The target is the beta subunit of lebecin, a C-type lectin-like protein (snaclec) from the venom of the viper Macrovipera lebetinus. The site is a hydrophobic stretch of phenylalanines and leucines, flanked by a helix and a polar loop.

Target sequence: DCPSDWSSDEEHCYYVFFLLFTWEEAAKFCTQQANGGHLVSIESVEEAEFVAQLISENIKTSADYVWIGLWNQRKAPYCVSKWTDGSSVIYKNVIERFIKNCFGLEKETNYRTWFNLSCGDDYPFVCKSPA

Starting nanobody: DVQLVESGGGLVQAGGSLRLSCAASGFSGGTLYKYWGRQAPGKGREWVSFIEADTGSIAYASSVKGRFTISRDNAKNTLYLQMNNLKPEDTALYYCAKVYESGGRLYSSWGQGTQVTVSS

A model of the two together, with the target as the first chain:
């Protein structure tokens, strides 16, 4: 079962936090909120839609971006994108060329596309944990 | 215009206690969270504890749970942090912060912070 007030998709638990944290703060925060918790990974189109809908249901207060667990590990001369929970990066919705190393969901597409962001910016975020 | 002013920091020996205060003025509507964070030299920001404004729900970072207590006095627009059993690793600049909504958008404000130094 999921923690109180968390949303479930049968396999995982999700919660949208409207705290405004840097990516690193949000990532650490999620590990402290539930056993096995992490910033959300999005592993399929179905999960992307579930997460987008979840954020949209909380539309009273919106932000231009919402943090997800995708980040670029610098491995010169390339970058390697990784989810904080170790999930495979199979489903992918954008490739970014800047030295911005973190990713968020964009309000402009109702949280369906990923945007490359500076990890030091402050945004709300989604936590995910095993059910 | 939101202003947050922290006080109560200082030098204390390990095992000691301090009580931090955060006085807020200016804007008070639309508050979602009030919280304490800290930053040690050369390290990133670390959240410490928050209160969700509507529900009064409280959470603590695992590193301080059981030792720190957050509280508020809404009539005085003041947030508190009681810090007990302090450790050298608690040494940091402690700041309070507020997340609020205005015009359909989220904002964060924080103060300049108050230094806490814990000696062994």
């Amino acid at each position: 079962d999921c923690p109180s007030d968390w949303s479930s998709d049968e396999e995982h638990c999700y919660y949208v936090f409207f705290l405004l944290f840097t990516w690193e703060e949000a990532a650490k925060f999620c590990t402290q909120q539930a056993n096995g918790g992490h910033l959300v990974s999005i592993e399929s189109v179905e999960e992307a839609e579930f997460v987008a809908q979840l954020i949209s249901e909380n539309i009273k207060t919106s932000a231009d971006y919402v943090w997800i667990g995708l980040w670029n590990q610098r491995k010169a001369p390339y970058c390697v994108s990784k989810w904080t929970d170790g999930s495979s990066v199979i489903y992918k919705n954008v490739i970014e060329r800047f030295i911005k190393n973190c990713f968020g969901l964009e309000k402009e597409t109702n949280y369906r596309t990923w945007f490359n962001l500076s990890c030091g910016d402050d945004y709300p975020f989604v936590c995910k944990s095993p059910a | 215009d939101v202003q947050l002013v922290e006080s109560g920091g200082g030098l204390v020996q390990a095992g000691g206690s301090l009580r931090l205060s955060c006085a807020a003025s200016g804007f008070s509507g639309g508050t979602l969270y009030k919280y304490w964070g800290r930053q040690a030299p050369g390290k990133g920001r670390e959240w410490v504890s928050f209160i969700e404004a509507d529900t009064g729900s409280i959470a603590y970072a695992s590193s301080v749970k059981g030792r720190f207590t957050i509280s508020r006095d809404n009539a005085k627009n003041t947030l508190y942090l009681q810090m007990n059993n302090l450790k050298p690793e608690d040494t940091a600049l402690y700041y309070c912060a507020k997340v609020y909504e205005s015009g359909g958008r989220l904002y964060s404000s924080w103060g300049q912070g108050t230094q806490v130094t814990v000696s062994s």

The structures here are computed models, so every effect on binding is a prediction rather than a measurement. Residues are numbered sequentially along each chain, not by an antibody scheme.

Initially, the binder's Tyr33, Tyr35, Trp47 and Phe50 together cover target Phe18, Leu19, Phe21 and Phe29, while its Val99, Leu106 and Ser108 surround target Leu20. Framework residues Arg45 and Glu46 add salt bridges. Each mutant is compared with the parent sequence, the best design up to that point.

## Mutant 1

With arginine in place of both Gly30 and Ser57, predicted affinity increases. Neither original residue has a steady contact. Arg57, in CDR2, gains none in this model, and Arg30, in CDR1, lies near the like charge of target Lys60. Binder Trp47 picks up packing against target Gln32, but the edited residues' own contacts do not explain the gain. Both edits are carried forward.

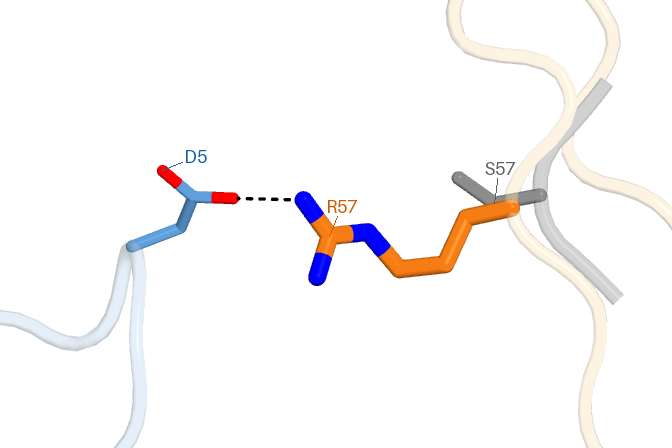
Arginine (orange) in place of Ser57 (gray), with target Asp5 (blue). The close-ups each come from a single predicted structure, whose polar contacts are dashed; a bond that most other predictions lack is treated as absent in the text.

## Mutant 2

This mutant has isoleucine in place of Phe50, glutamine in place of Arg105 and phenylalanine in place of Tyr107, and it ranks better. In CDR2, Phe50 lay against target Leu19 and Phe29; Ile50 keeps both and adds Phe21, suggesting that a compact, branched side chain fits better among them. In CDR3, positions 105 and 107 only graze the target before and after. No single edit can be credited, and all three enter the parent sequence.

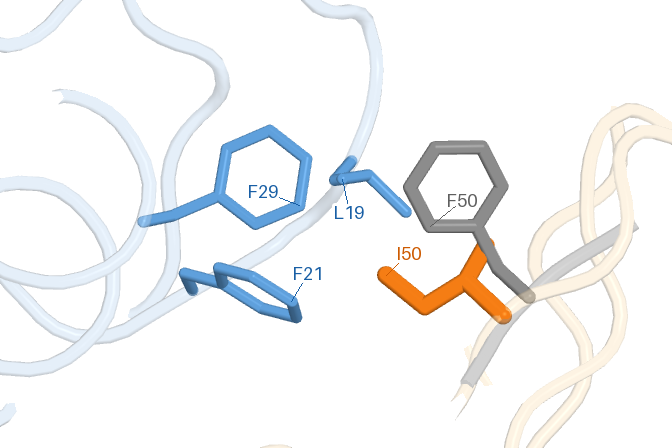
Isoleucine in place of Phe50, with target Leu19, Phe21 and Phe29.

## Mutant 3

Serine in place of Arg57 and threonine in place of Val99 leave predicted affinity about the same. Arg57 only brushes target Phe17 and Gln33, so serine has little to lose. In CDR3, Val99 rests on target Leu20, whereas the similarly shaped but more polar threonine makes light contact with Phe18, Leu19 and Leu20. The parent sequence stays.

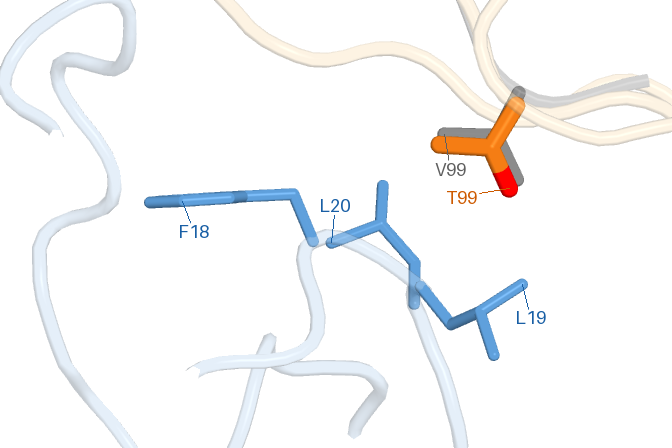
Threonine in place of Val99, with target Phe18, Leu19 and Leu20.

## Mutant 4

With serine in place of Asp54 and threonine in place of Val99, the mutant ranks about level with the parent sequence. Position 54, in CDR2, has no steady contact with either side chain. Thr99 again loosens the contact with target Leu20, and binder Leu106 leaves target Phe18, at no evident cost. Neither edit is kept.

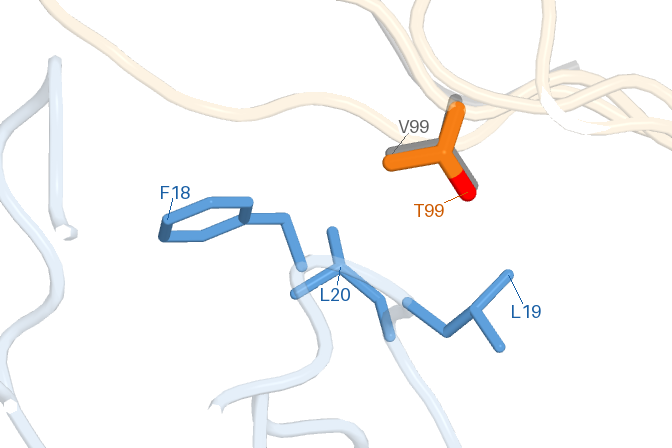
Target Phe18, Leu19 and Leu20 beside threonine in place of binder Val99.

## Mutant 5

Isoleucine in place of Ala53, together with threonine in place of Val99, brings no clear change in predicted affinity. Position 53 stays off the target, and this time Thr99 retains the packing on target Leu20. New hydrogen bonds from binder Tyr33 and Glu52 may offset packing lost by its Trp47 and Ser108. The parent sequence is retained.

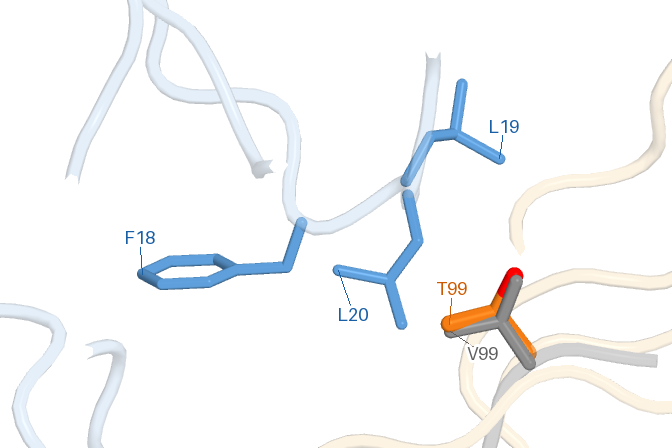
Threonine in place of Val99, shown with Phe18, Leu19 and Leu20 of the target.

## Mutant 6

Alanine in place of Ser28 and threonine in place of Val99 give a mutant that is comparable by the score. Neither residue at CDR1 position 28 engages the target, and Thr99 sits against target Leu20 as valine did. Across these pairings, threonine appears tolerated at 99 but offers no advantage. The edits are dropped.

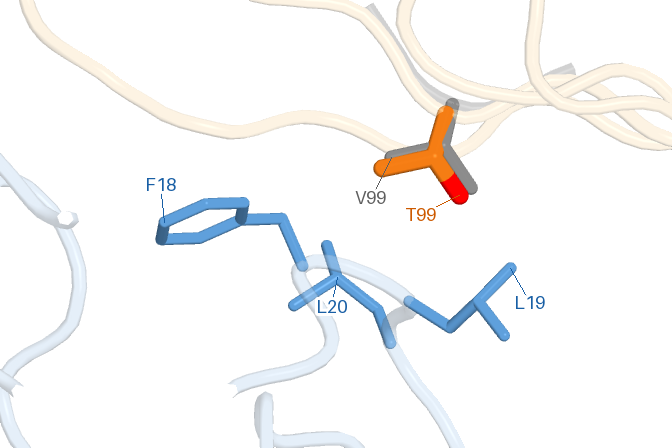
Threonine in place of Val99, near target Phe18, Leu19 and Leu20.

## Mutant 7

With tryptophan in place of Ile50 and glutamine in place of Arg57, predicted affinity falls sharply. Trp50 keeps target Phe29 and reaches Phe17, but gives up Leu19 and Phe21. Gln57 gains a hydrogen bond to target Asp5, yet binder Tyr35 loses target Phe21, and binder Arg45 loses its salt bridge to target Asp122. The bulky indole may be displacing neighboring parts of the interface. Neither edit is kept.

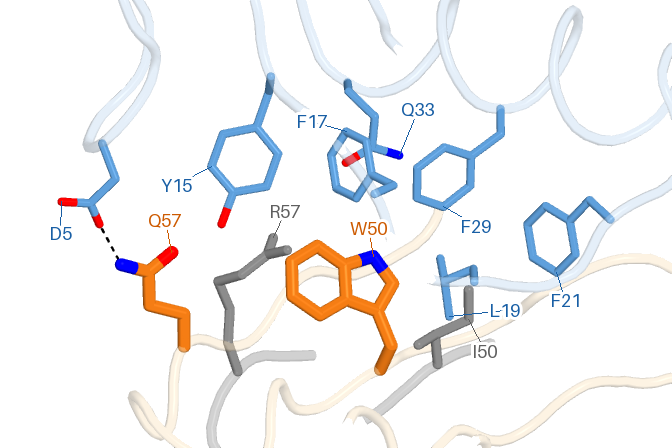
Tryptophan in place of Ile50 and glutamine in place of Arg57, with target residues including Asp5, Phe17, Leu19, Phe21 and Phe29.

## Mutant 8

Carrying isoleucine in place of Tyr35, leucine in place of Ala59 and methionine in place of Ser108, this mutant is expected to be a weaker binder. Leu59 gains packing on target Phe29, and Met108 preserves the contact with target Leu20. However, Ile35 only skims target Leu19, where tyrosine lay against Phe21, and the salt bridge from binder Glu46 to target Lys28 disappears. These losses plausibly outweigh the gains. The parent sequence stands.

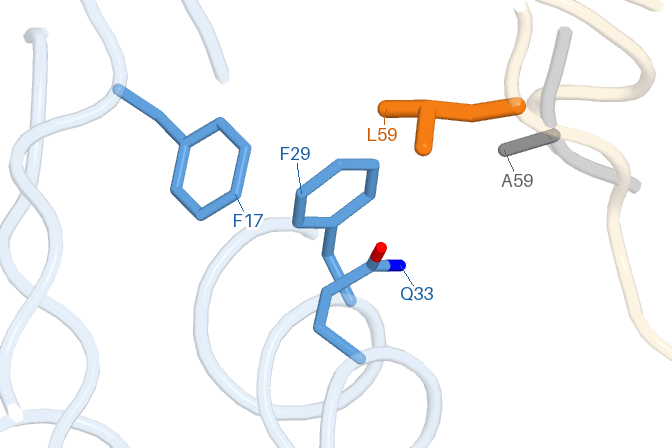
Leucine in place of Ala59, with target Phe17, Phe29 and Gln33.

## Mutant 9

Tryptophan in place of Tyr33 and phenylalanine in place of Ile50 produce a mutant that ranks far worse. In CDR1, Trp33 keeps target Leu19 and shifts its packing from Phe18 to Phe17, while hydrogen bonding to the Phe18 backbone. Phe50 holds target Phe29 but loses Leu19 and Phe21, and binder Trp47 also leaves Phe21. Either larger ring could be disturbing the hydrophobic fit, and both are discarded.

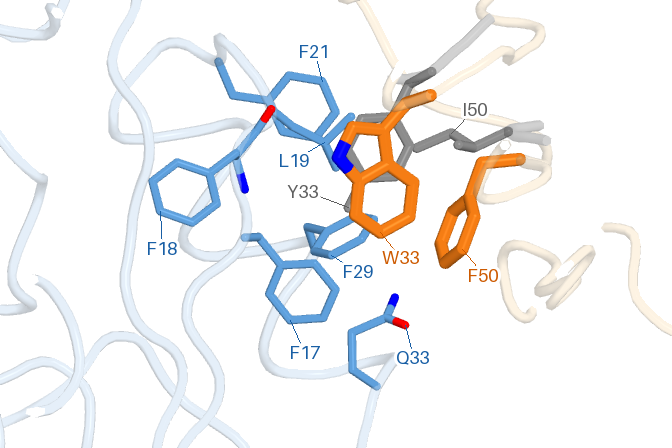
Tryptophan in place of Tyr33 and phenylalanine in place of Ile50, with target residues including Phe17, Phe18, Leu19, Phe21 and Phe29.

## Mutant 10

With tyrosine in place of Arg30 and serine in place of Gly104, predicted affinity is essentially unchanged. Tyr30 leans on target Lys60, where arginine had no steady contact. Ser104, like glycine, makes a backbone hydrogen bond to target Ser62, while binder Leu106 loses target Thr61. The rearranged packing on this loop brings no net benefit, and the edits are not adopted.

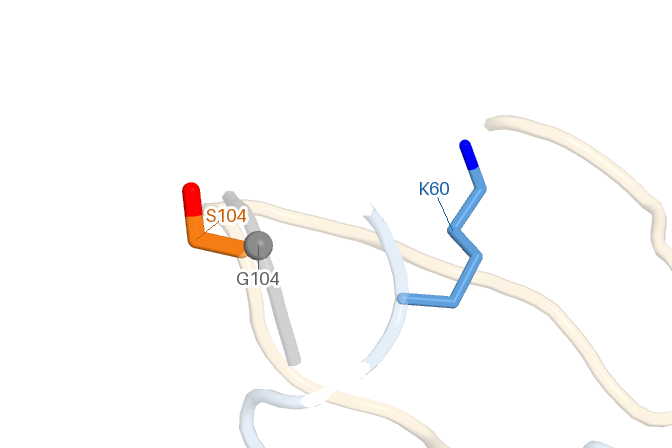
Serine in place of Gly104, with target Lys60.

## Mutant 11

Phenylalanine in place of Val99 and asparagine in place of Gln105 leave the ranking about where it was. Phe99 extends from target Leu20 to Leu19 and Phe21, and Asn105 turns a glancing contact with target Ser62 into a hydrogen bond. Binder Leu106 again loses target Thr61. Added contacts evidently need not raise predicted affinity, and the parent sequence remains.

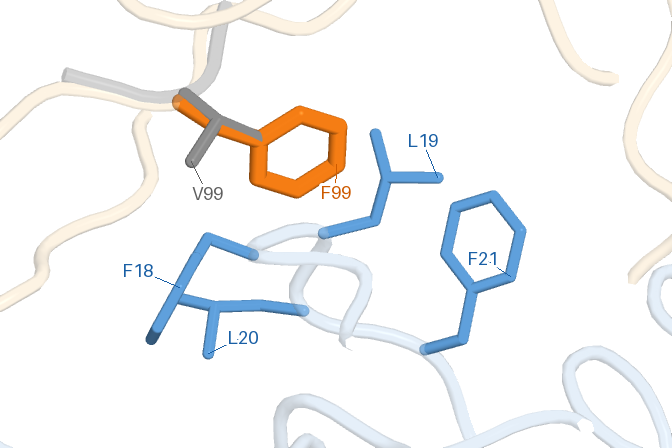
Phenylalanine in place of Val99, with target Phe18, Leu19, Leu20 and Phe21.

## Mutant 12

With phenylalanine in place of Ile50 and serine in place of Arg57, predicted affinity decreases greatly. Phe50 touches target Leu19 and Phe29 but misses Phe21, while Ser57 gives up only faint contacts. Because Ser57 was tolerated in mutant 3, position 50 is the likely cause: a flat ring seems unable to fill the space as isoleucine does. Neither reversion is kept.

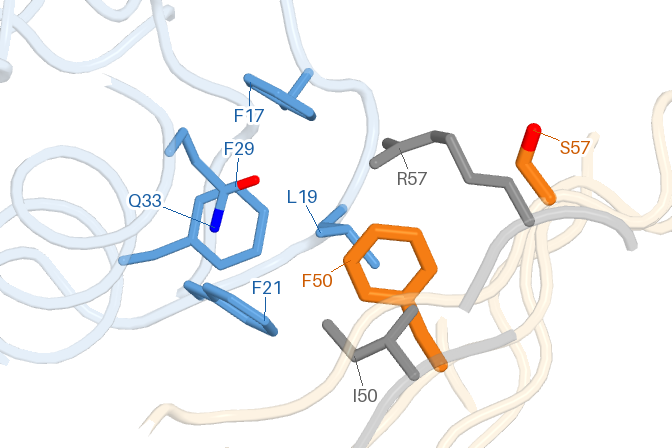
Phenylalanine in place of Ile50 and serine in place of Arg57, with target Phe17, Leu19, Phe21, Phe29 and Gln33.

## Mutant 13

With isoleucine in place of Ala53 and serine in place of Asp54, predicted affinity rises slightly. Neither CDR2 position has a steady target contact before or after. Their neighbor Glu52 gains a hydrogen bond to target Tyr15, as it did alongside Ile53 in mutant 5, so the effect may be a small adjustment of the loop. Both edits join the parent sequence.

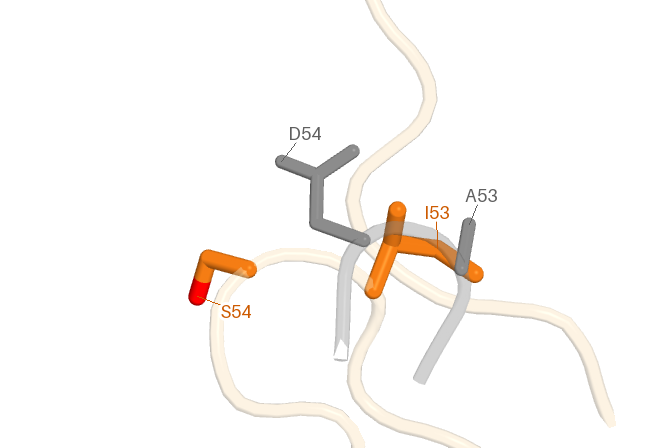
Isoleucine in place of Ala53 and serine in place of Asp54, with no target residue near enough to draw.

## Mutant 14

The mutant with tyrosine in place of Leu32 and leucine in place of Tyr33 is far inferior by the score. Leu32 scarcely reached target Phe18; Tyr32 lies against it and hydrogen bonds to target Thr61. Leu33 still contacts target Phe18 and Leu19 but, lacking a hydroxyl, loses the hydrogen bond to the Phe18 backbone. Binder Tyr35 and Arg45 also release target Phe21 and Glu25, respectively, suggesting a wider shift. The edits are dropped.

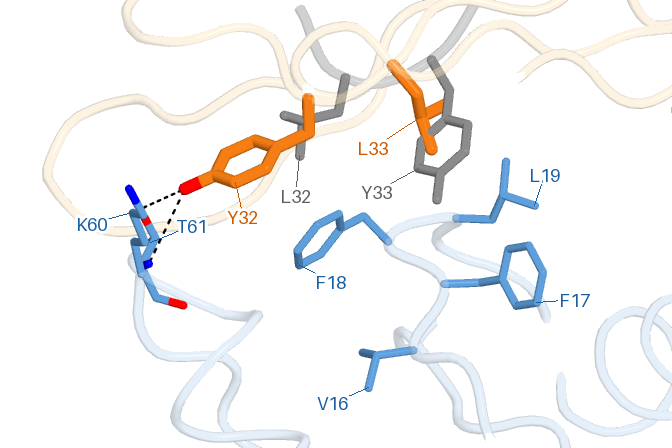
Tyrosine in place of Leu32 and leucine in place of Tyr33, with target residues including Phe18, Leu19 and Thr61.

## Mutant 15

With methionine in place of Ile50, phenylalanine in place of Glu52 and asparagine in place of Glu101, the mutant ranks far worse. In the parent sequence, Ile50 sits in the hydrophobic patch, Glu52 hydrogen bonds to target Tyr15, and Glu101 lies along target Lys60 and Thr61. The mutant cannot be placed reliably on the target, so its contacts offer no explanation. None of the edits is kept.

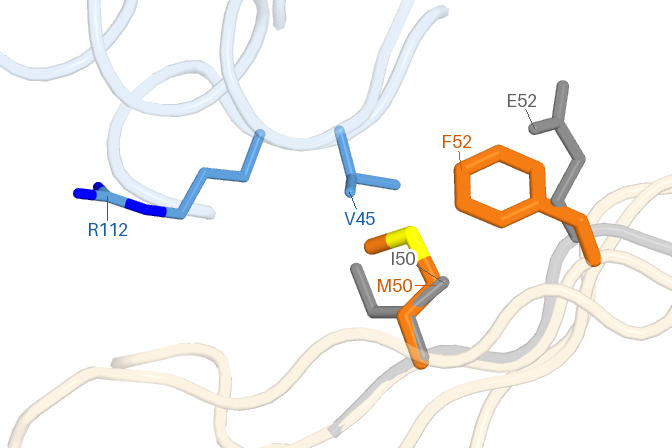
Methionine in place of Ile50 and phenylalanine in place of Glu52, with the old binder overlaid on the new pose beside target Val45 and Arg112.

## Mutant 16

With tryptophan in place of Tyr33 and glutamine in place of Gly104, predicted affinity falls. Gln104 keeps the backbone-to-backbone hydrogen bond with target Ser62 but loses glycine's other bond to that residue. Trp33 preserves the bond to the target Phe18 backbone, yet again trades packing on Phe18 for Phe17. Binder Ile50, though unedited, loses target Phe21 and Phe29, perhaps because the larger ring shifts the binder. The parent sequence is unchanged.

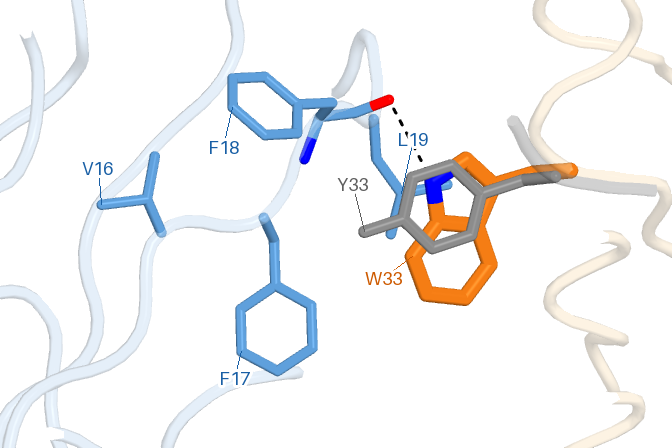
Tryptophan in place of Tyr33, with target Val16, Phe17, Phe18 and Leu19.

## The resulting design

The best design is mutant 13, which ranks far better than the starting nanobody and has a confidently predicted interface. Its new residues are Arg30, Ile50, Ile53, Ser54, Arg57, Gln105 and Phe107.

Final sequence: DVQLVESGGGLVQAGGSLRLSCAASGFSGRTLYKYWGRQAPGKGREWVSIIEISTGRIAYASSVKGRFTISRDNAKNTLYLQMNNLKPEDTALYYCAKVYESGGQLFSSWGQGTQVTVSS

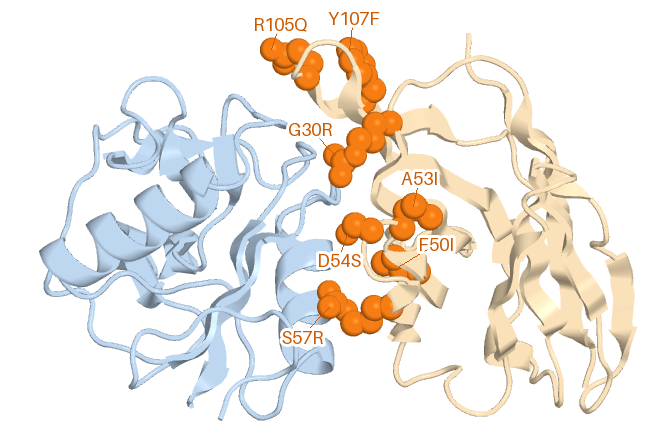
The final complex, with the target in pale blue, the binder in pale orange and the side chains that differ from the start as orange spheres.

The predictions favor a binder that fits closely over the target's hydrophobic patch. The clearest preference is for compact, branched isoleucine at binder position 50, among target Leu19, Phe21 and Phe29. Aromatic residues support it: binder Tyr33 covers target Phe18 and Leu19 and hydrogen bonds to the backbone, while binder Tyr35 and Trp47 meet target Phe21. The tyrosines were only changed alongside other edits, so their importance is inferred.

Around this core, the favored models keep salt bridges from binder Arg45 to target Glu25 and Asp122, and from binder Glu46 to target Lys28. In CDR3, Leu106 and Val99 cover target Leu20, and the backbone at 104 bonds to target Ser62. Position 99 appears to tolerate threonine or phenylalanine. Binder Arg57 pairs with target Asp5 in the final model, although serine was tolerated there earlier.

The predictions argue against large rings at 50, against replacing the tyrosines at 33 and 35, and against gaining contacts at the rim at the expense of packing on target Phe21 or of the framework salt bridges.